# Minibinder design against PTS sugar transporter subunit IIA

The target is PTS sugar transporter subunit IIA from Pseudomonadota.

Target sequence: MVTTQQLELLAPLSGVLMPLEHVPDPVFSSRLMGDGLCIDPTSQVLCAPLAGVISNLQHTGHAVSITDASGVQVLLHIGLDTVNLGGQGFTCLVEEGQQVVAGQALIEFDADYVAQNARSLLTLMLVVSGESITDVSGSEVLVEAGQPLLRVGAAAQASTSTSLPDTSVMLSPLTTSIRVS

Starting binder: MREERIKSLVKRLARFVRYGKMSPELLRIFLSAIPDDDKEEMARLAEERAREFEEKGDEKKMYAYAFAAILLEEDLSDEEIKELWRLYRSIR

Here is the predicted structure of the unmutated complex.
């Protein structure tokens, strides 16, 4: 039997939840990068929403990705246009390739500096590996860092009767549907 | 937890006053997320912070927290919010 695992994502910051469509940057608001939400932060330490490996860490410290054991990848992007700060206002507490646990501090940022010098403090949490959000915890829009925030459908551990590096002939049901219809 | 949340929310709102990089629409979404009882407590804290910065001689922070209290206590129109921010900027 194949079981679908759901991964719980913790709030990476305290603050006010806002839908992605309120983000004044169409790269993010269009969900082109993935499904997710944003937080207008009241705290200054970005925390891991799930356990996994730091699969990407921007040298400027404004963005980080975590990939869990099942392949779910979450992008955290602090503020808008914050790459242009050149690393000022950010202190990385982790390194690319490092294993982290949920709730672990990843990046400290100077919220006054970011608010003064960047477009926005709005911080994004995006599931960039293609999974869908299956549940959003609670009805409250005020969140605390470390509280359960949402769940995503992770790839189930299916029985593997084939070792397939070849994805060219083995299409997902959705991809196959699109082609034959 | 609630007390820390109140302090952090007041500080965030004062940041809006100081730097102004939030549209009136986003400010209203922010304020609407806060329960009325919390807004009342936030306003009292903002007034206390304003007095603290007045005693320190930090006029800009004093006004930032005083204007934050106004935002919490008054149901301001878009025009009134913009005027409040323009007034703050004139303080230099």
């Amino acid at each position: 039997m194949v079981t679908t695992q759901q991964l719980e994502l913790l709030a990476p910051l305290s603050g006010v939840l806002m839908p992605l469509e309120h983000v004044p940057d169409p790269v993010f608001s269009s969900r082109l990068m993935g499904d997710g939400l944003c937080i207008d932060p009241t705290s200054q330490v970005l925390c891991a929403p799930l356990a996994g490996v730091i699969s990407n860490l921007q040298h400027t410290g404004h963005a980080v990705s975590i990939t869990d054991a099942s392949g779910v990848q979450v992008l955290l992007h602090i503020g808008l246009d914050t790459v242009n700060l050149g690393g000022q206002g950010f202190t990385c507490l982790v390194e690319e390739g490092q294993q982290v646990v949920a709730g672990q501090a990843l990046i400290e940022f100077d919220a006054d500096y970011v608010a003064q010098n960047a477009r926005s403090l709005l911080t994004l949490m995006l599931v960039v590996s293609g999974e869908s959000i299956t549940d959003v915890s609670g009805s409250e829009v005020l969140v605390e860092a470390g509280q359960p925030l949402l769940r995503v459908g992770a790839a189930a551990q299916a029985s593997t009767s084939t070792s397939l590096p070849d994805t060219s002939v083995m299409l997902s049901p959705l991809t196959t549907s699109i082609r034959v219809s | 937890m609630r007390e820390e949340r109140i302090k952090s929310l007041v500080k965030r709102l004062a940041r809006f006053v100081r730097y102004g990089k939030m549209s009136p629409e986003l400010l209203r979404i922010f304020l609407s997320a806060i329960p009325d009882d919390d807004k009342e407590e936030m306003a009292r804290l903002a007034e206390e912070r304003a007095r603290e910065f007045e005693e320190k001689g930090d006029e800009k922070k004093m006004y930032a927290y005083a204007f934050a209290a106004i935002l919490l206590e008054e149901d301001l129109s878009d025009e009134e919010i913009k005027e409040l921010w323009r007034l703050y900027r004139s303080i230099r």

All structures and outcomes here come from computation, and none has been measured in an experiment.

## 1. L9→M

L9, on the binder's first helix, lies against the target's loop residues T42 and L142. With L9→M in place, the binder is predicted to bind about as well as the parent (the best design so far, here the starting binder).

The variant cannot be placed on the target with confidence, so the methionine's contacts are unknown and the tie is tentative. Similar size and hydrophobicity may explain the lack of change. L9 stays.

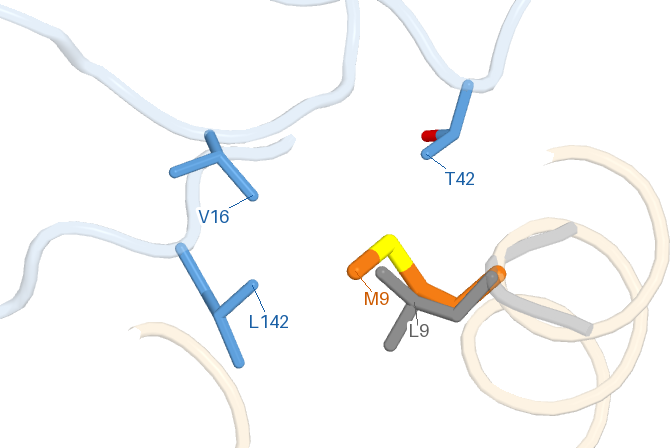
L9→M laid onto the parent's pose near target V16, T42 and L142, with the old side chain in gray, the new one in orange and target residues in blue. Each close-up shows one of several predicted models, with close polar atoms joined by dashes; a bond that most other predictions lack is treated as absent in the text.

## 2. M22→E

M22 sits in the loop between the binder's first two helices and only grazes target D40. For predicted binding, M22→E is favorable.

The glutamate brushes target R119, S120 and L121. Elsewhere, binder R5 loses touch with target L142, and binder R15 with target A115. An acidic side chain may suit the neighborhood of the positively charged R119, although no salt bridge appears and such light contacts do not fully explain the gain. This design becomes the parent.

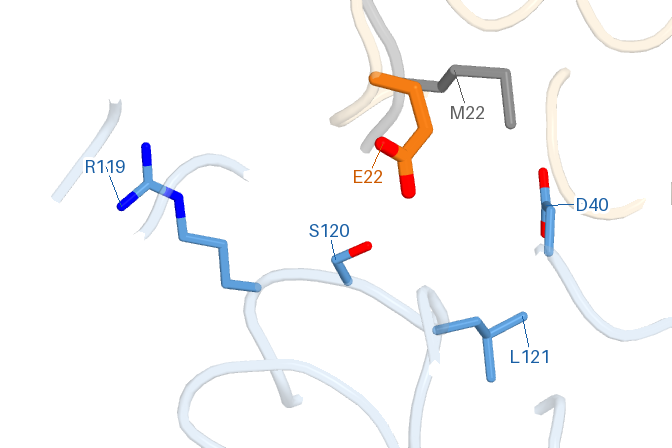
M22→E with target D40, R119, S120 and L121.

## 3. F16→V

Binder F16, on the first helix, makes only a glancing contact with target D40. In the model, F16→V greatly destabilizes the complex.

No reliable pose emerges for the variant. The loss of so slight a contact hardly accounts for the result. The phenylalanine may instead support the binder's own fold, in which case the smaller valine, which is also a poorer helix former, would leave a gap. F16 is retained.

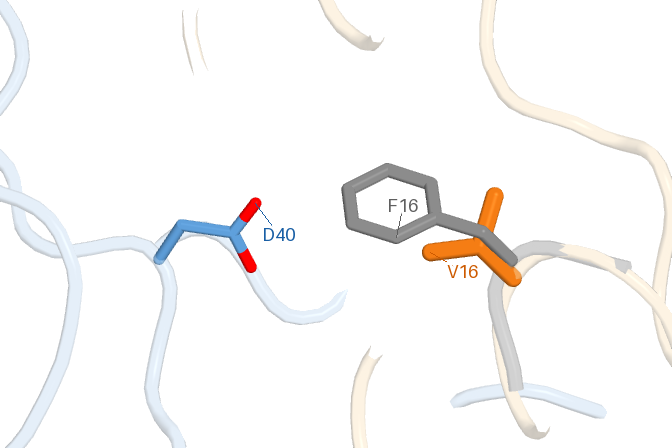
Binder F16→V with target D40.

## 4. R12→I

R12, on the binder's first helix, forms a salt bridge with D40 on a target strand and rests against the target's loop residues T42 and L121. Against the parent, R12→I is expected to lose on binding by a wide margin.

The model cannot settle on a placement for this variant. Arginine offers both a long chain for packing and a positive tip for the aspartate. Isoleucine has neither the reach nor the charge, which probably removes an anchor of the interface. The parent keeps R12.

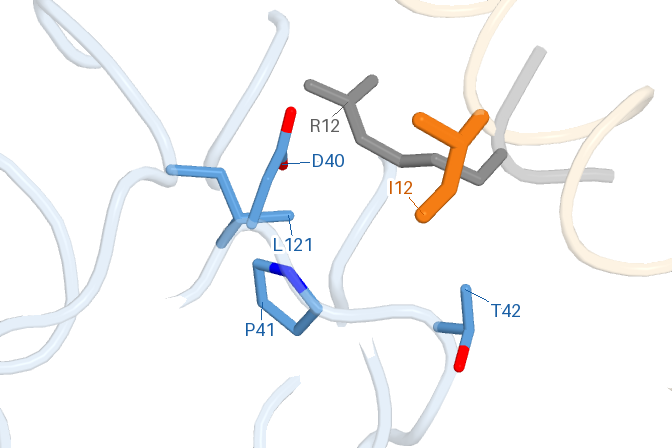
R12→I with target D40, P41, T42 and L121.

## 5. F16→L

This swap returns to binder F16 and its light contact with target D40. The binder bearing F16→L falls far short of the parent in predicted binding.

Again the pose is uncertain. Leucine is larger than valine and well suited to helices, so helix preference alone is an unlikely explanation for the two results. Both swaps remove the aromatic ring, suggesting that its bulk or flat shape helps hold the binding surface in place. F16 stays.

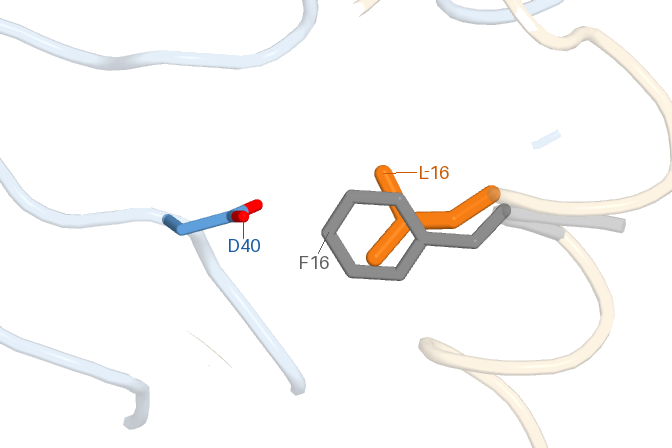
Binder F16→L with target D40.

## 6. P35→E

P35 lies in the loop after the binder's second helix, just within reach of target L142. With P35→E in place, the binder is predicted to bind much more weakly.

The variant has no dependable pose, so contacts cannot explain the drop. Proline restricts the backbone, and glutamate may loosen the loop while bringing a charge close to a hydrophobic target residue. The swap is not carried forward.

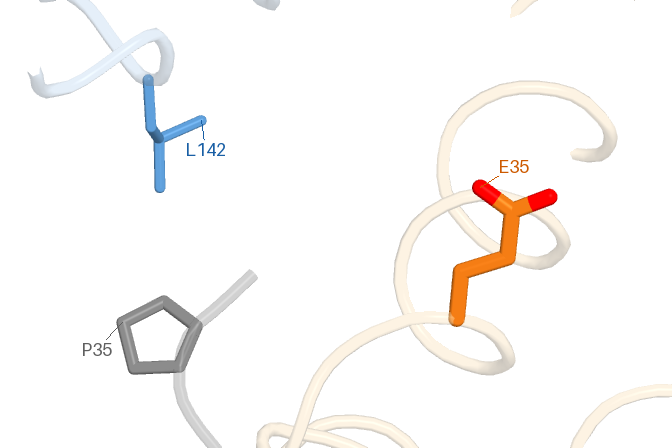
P35→E laid onto the parent's pose, with target L142.

## 7. E25→F

E25, on the binder's second helix, makes a hydrogen bond to H22 on a target helix. The computed effect of E25→F on binding is unfavorable.

The binder adopts a different pose, in which the phenylalanine meets target N56, L57, Q58 and A63. The ring cannot reproduce the glutamate's hydrogen bond, which may help set the binder's orientation, and the new packing apparently does not make up for it. E25 remains.

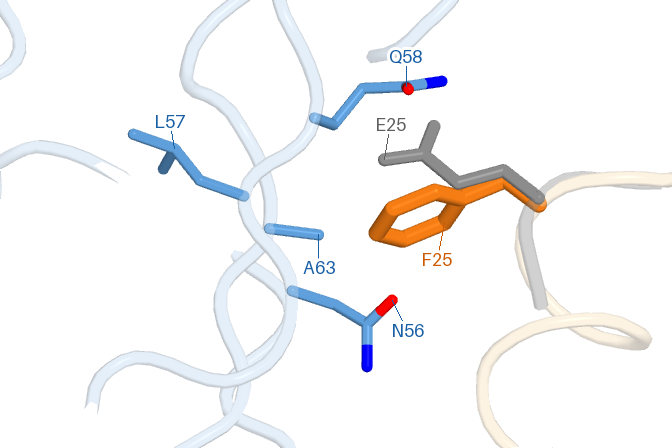
E25→F with the earlier binder laid onto the variant's pose, showing target N56, L57, Q58 and A63.

## 8. R15→L

R15, on the binder's first helix, leans on A111 and D112 of a target helix and forms a salt bridge with D112. R15→L is predicted to stabilize the complex greatly.

The leucine still contacts A111 and D112, though without the salt bridge. Binder Y19, one helical turn away, now packs against target D112 and forms a hydrogen bond with it. The compact leucine probably covers this patch well while leaving room for the tyrosine to reach the aspartate. A salt bridge can thus be worth giving up when a neighbor can take over its partner. This design, carrying R15→L/M22→E, becomes the parent.

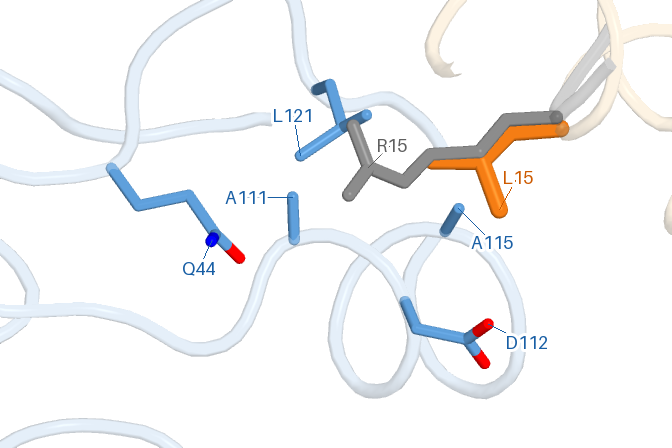
R15→L with target Q44, A111, D112, A115 and L121.

## 9. K21→F

K21, in the loop between the binder's first two helices, forms hydrogen bonds to the backbone of target Q116 and A118. Set against the parent, K21→F loses heavily on predicted binding.

The phenylalanine finds no lasting contact with the target, the pose shifts, and binder S8 comes away from target T42. Lysine's amino group can donate hydrogen bonds to the carbonyls exposed where a target helix runs into a loop. A phenyl ring cannot, so this end of the interface likely loses its tether. K21 is kept.

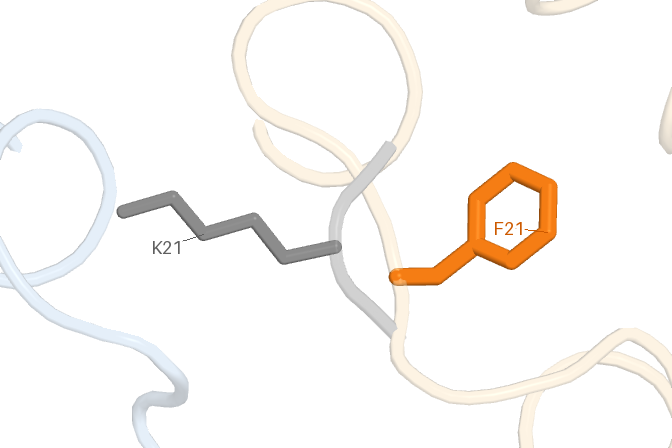
K21→F with the earlier binder laid onto the variant's pose, and no target residue close enough to be drawn.

## 10. A33→W

A33, on the binder's second helix, sits against V16 on a target strand. The binder bearing A33→W is computed to bind far less well than the parent.

Where this variant would sit is unclear. Alanine's methyl group lets the helix approach the target closely, and a tryptophan is probably too bulky to fit without disturbing that arrangement. A33 stays.

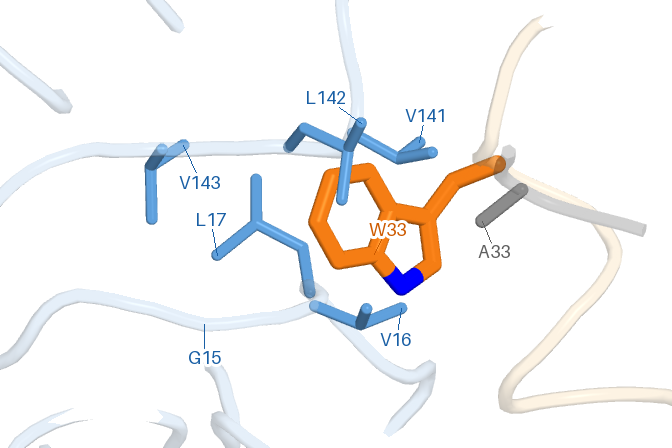
A33→W laid onto the parent's pose, with target G15, V16, L17, V141, L142 and V143.

## 11. S8→T

S8, on the binder's first helix, touches target T42. With S8→T in place, the binder is expected to bind much worse.

The threonine touches T42 too, so the contacts do not explain the loss. Its extra methyl group, branching close to the backbone, may crowd the site or strain the helix. The parent keeps S8.

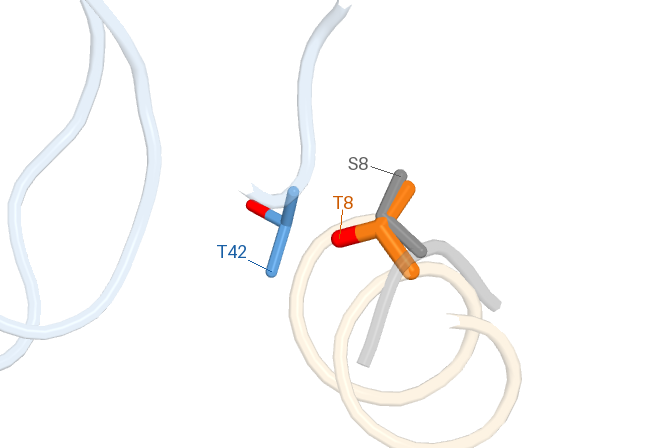
S8→T with target T42.

## 12. L26→Q

L26, on the binder's second helix, only skims target M18 and L122 in the parent. L26→Q has a favorable effect on modelled binding.

The glutamine settles against both residues and adds a hydrogen bond to target D40, while binder E22 gives up a hydrogen bond to target S120. This site mixes hydrophobic side chains with an aspartate. Glutamine likely suits it because its stem can pack against the former while its amide reaches the latter. This design, carrying R15→L/M22→E/L26→Q, becomes the parent.

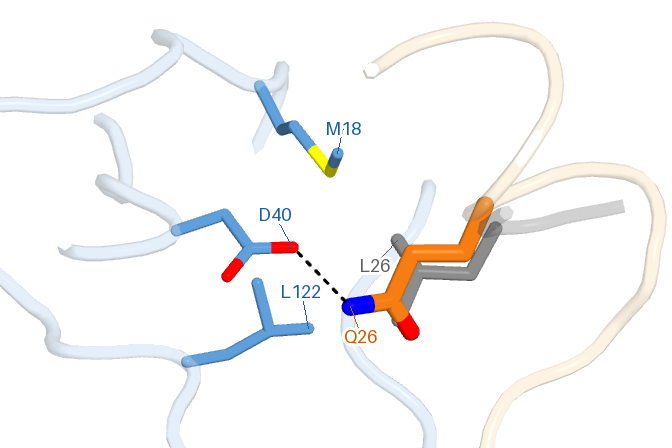
L26→Q with target M18, D40 and L122.

## 13. A33→F

In the current parent, binder A33 still rests on target V16. A33→F is computed to destabilize the complex severely.

The pose shifts, and the phenylalanine contacts target V16, M18, H22, V141, M170 and L171. Binder L9 gains contact with target T42, and binder E22 touches and hydrogen-bonds to target S120. However, binder R12 leaves target T42, and binder K21 loses its hydrogen bonds to the backbone of target A115 and A118. As with tryptophan, the ring seems too large for this spot, and its new contacts appear to come at the expense of more useful ones. A33 is retained.

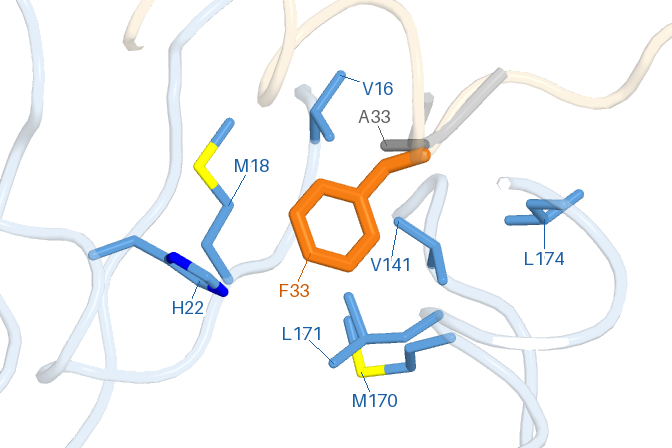
A33→F with the earlier binder laid onto the variant's pose, showing target V16, M18, H22, V141, M170, L171 and L174.

## 14. R18→S

Binder R18, on the first helix, forms a salt bridge with target D112. Against the parent, R18→S roughly ties on predicted binding.

The serine makes no consistent contact with the target, and binder E25 loses its hydrogen bond to target H22. The salt bridge may add little because binder L15 and Y19 already engage D112. The tie also suggests that the E25 hydrogen bond is not essential by itself. With no gain from the swap, R18 stays.

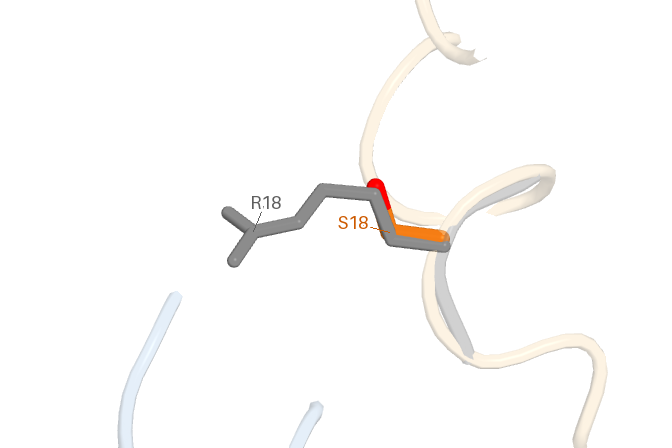
Binder R18→S with the earlier binder laid onto the variant's pose, and no target residue close enough to be drawn.

## 15. Y19→E

Y19, on the binder's first helix, hydrogen-bonds to target D112 and lies along D112, A115 and Q116. The binder bearing Y19→E trails the parent by a long way in predicted binding.

The glutamate still touches A115 and Q116 but no longer engages D112, and the hydrogen bond from binder E25 to target H22 disappears. Replacing a hydrogen-bond donor with a negative charge near an aspartate probably introduces repulsion, besides removing the ring's broad packing surface. Y19 is kept.

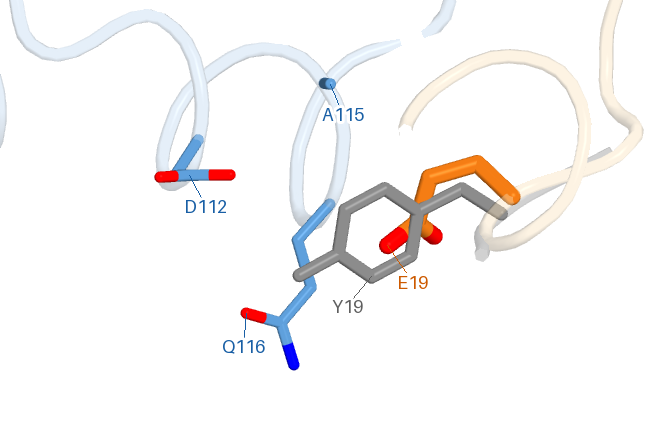
Y19→E with target D112, A115 and Q116.

## The final design

The best design overall is design 12, which carries R15→L/M22→E/L26→Q. It is predicted to bind far better than the starting binder, and its interface is modelled with confidence.

Final binder: MREERIKSLVKRLALFVRYGKESPEQLRIFLSAIPDDDKEEMARLAEERAREFEEKGDEKKMYAYAFAAILLEEDLSDEEIKELWRLYRSIR

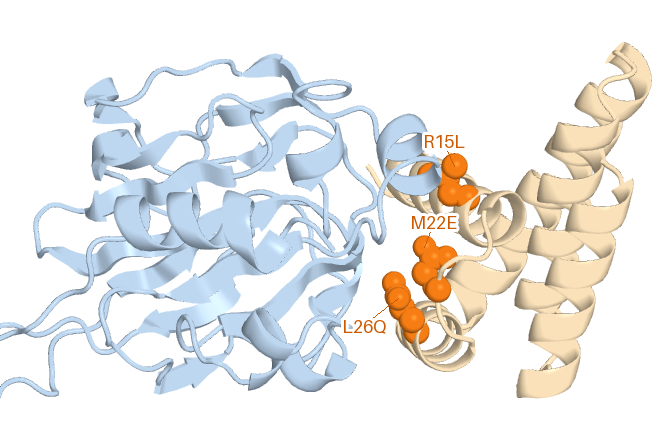
The final complex, with the target in pale blue, the binder in pale orange and the side chains that differ from the start as orange spheres.

## What the target wants from a binder

Around target D40, the predictions favor a long, positive side chain at binder position 12 and a glutamine at 26, which also packs against target M18 and L122. Along the target helix spanning A111 to Q116, they favor leucine at binder position 15, tyrosine at 19 to bond with D112, and lysine at 21 to reach the backbone. Glutamate is preferred to methionine at binder position 22, near target R119, while the salt bridge from binder R18 appears dispensable.

Binder R5, L9, I29 and F30 supply further packing against target L142, M18, H22, V16 and T42, though only L9 is tested here. The predictions favor keeping the binder's small S8 and A33, along with F16 and P35, which seem to matter more than their light contacts suggest. They argue against large rings at binder positions 21, 25 and 33, a branched side chain at 8, smaller aliphatic residues at 12 and 16, and a negative charge at 19 or 35.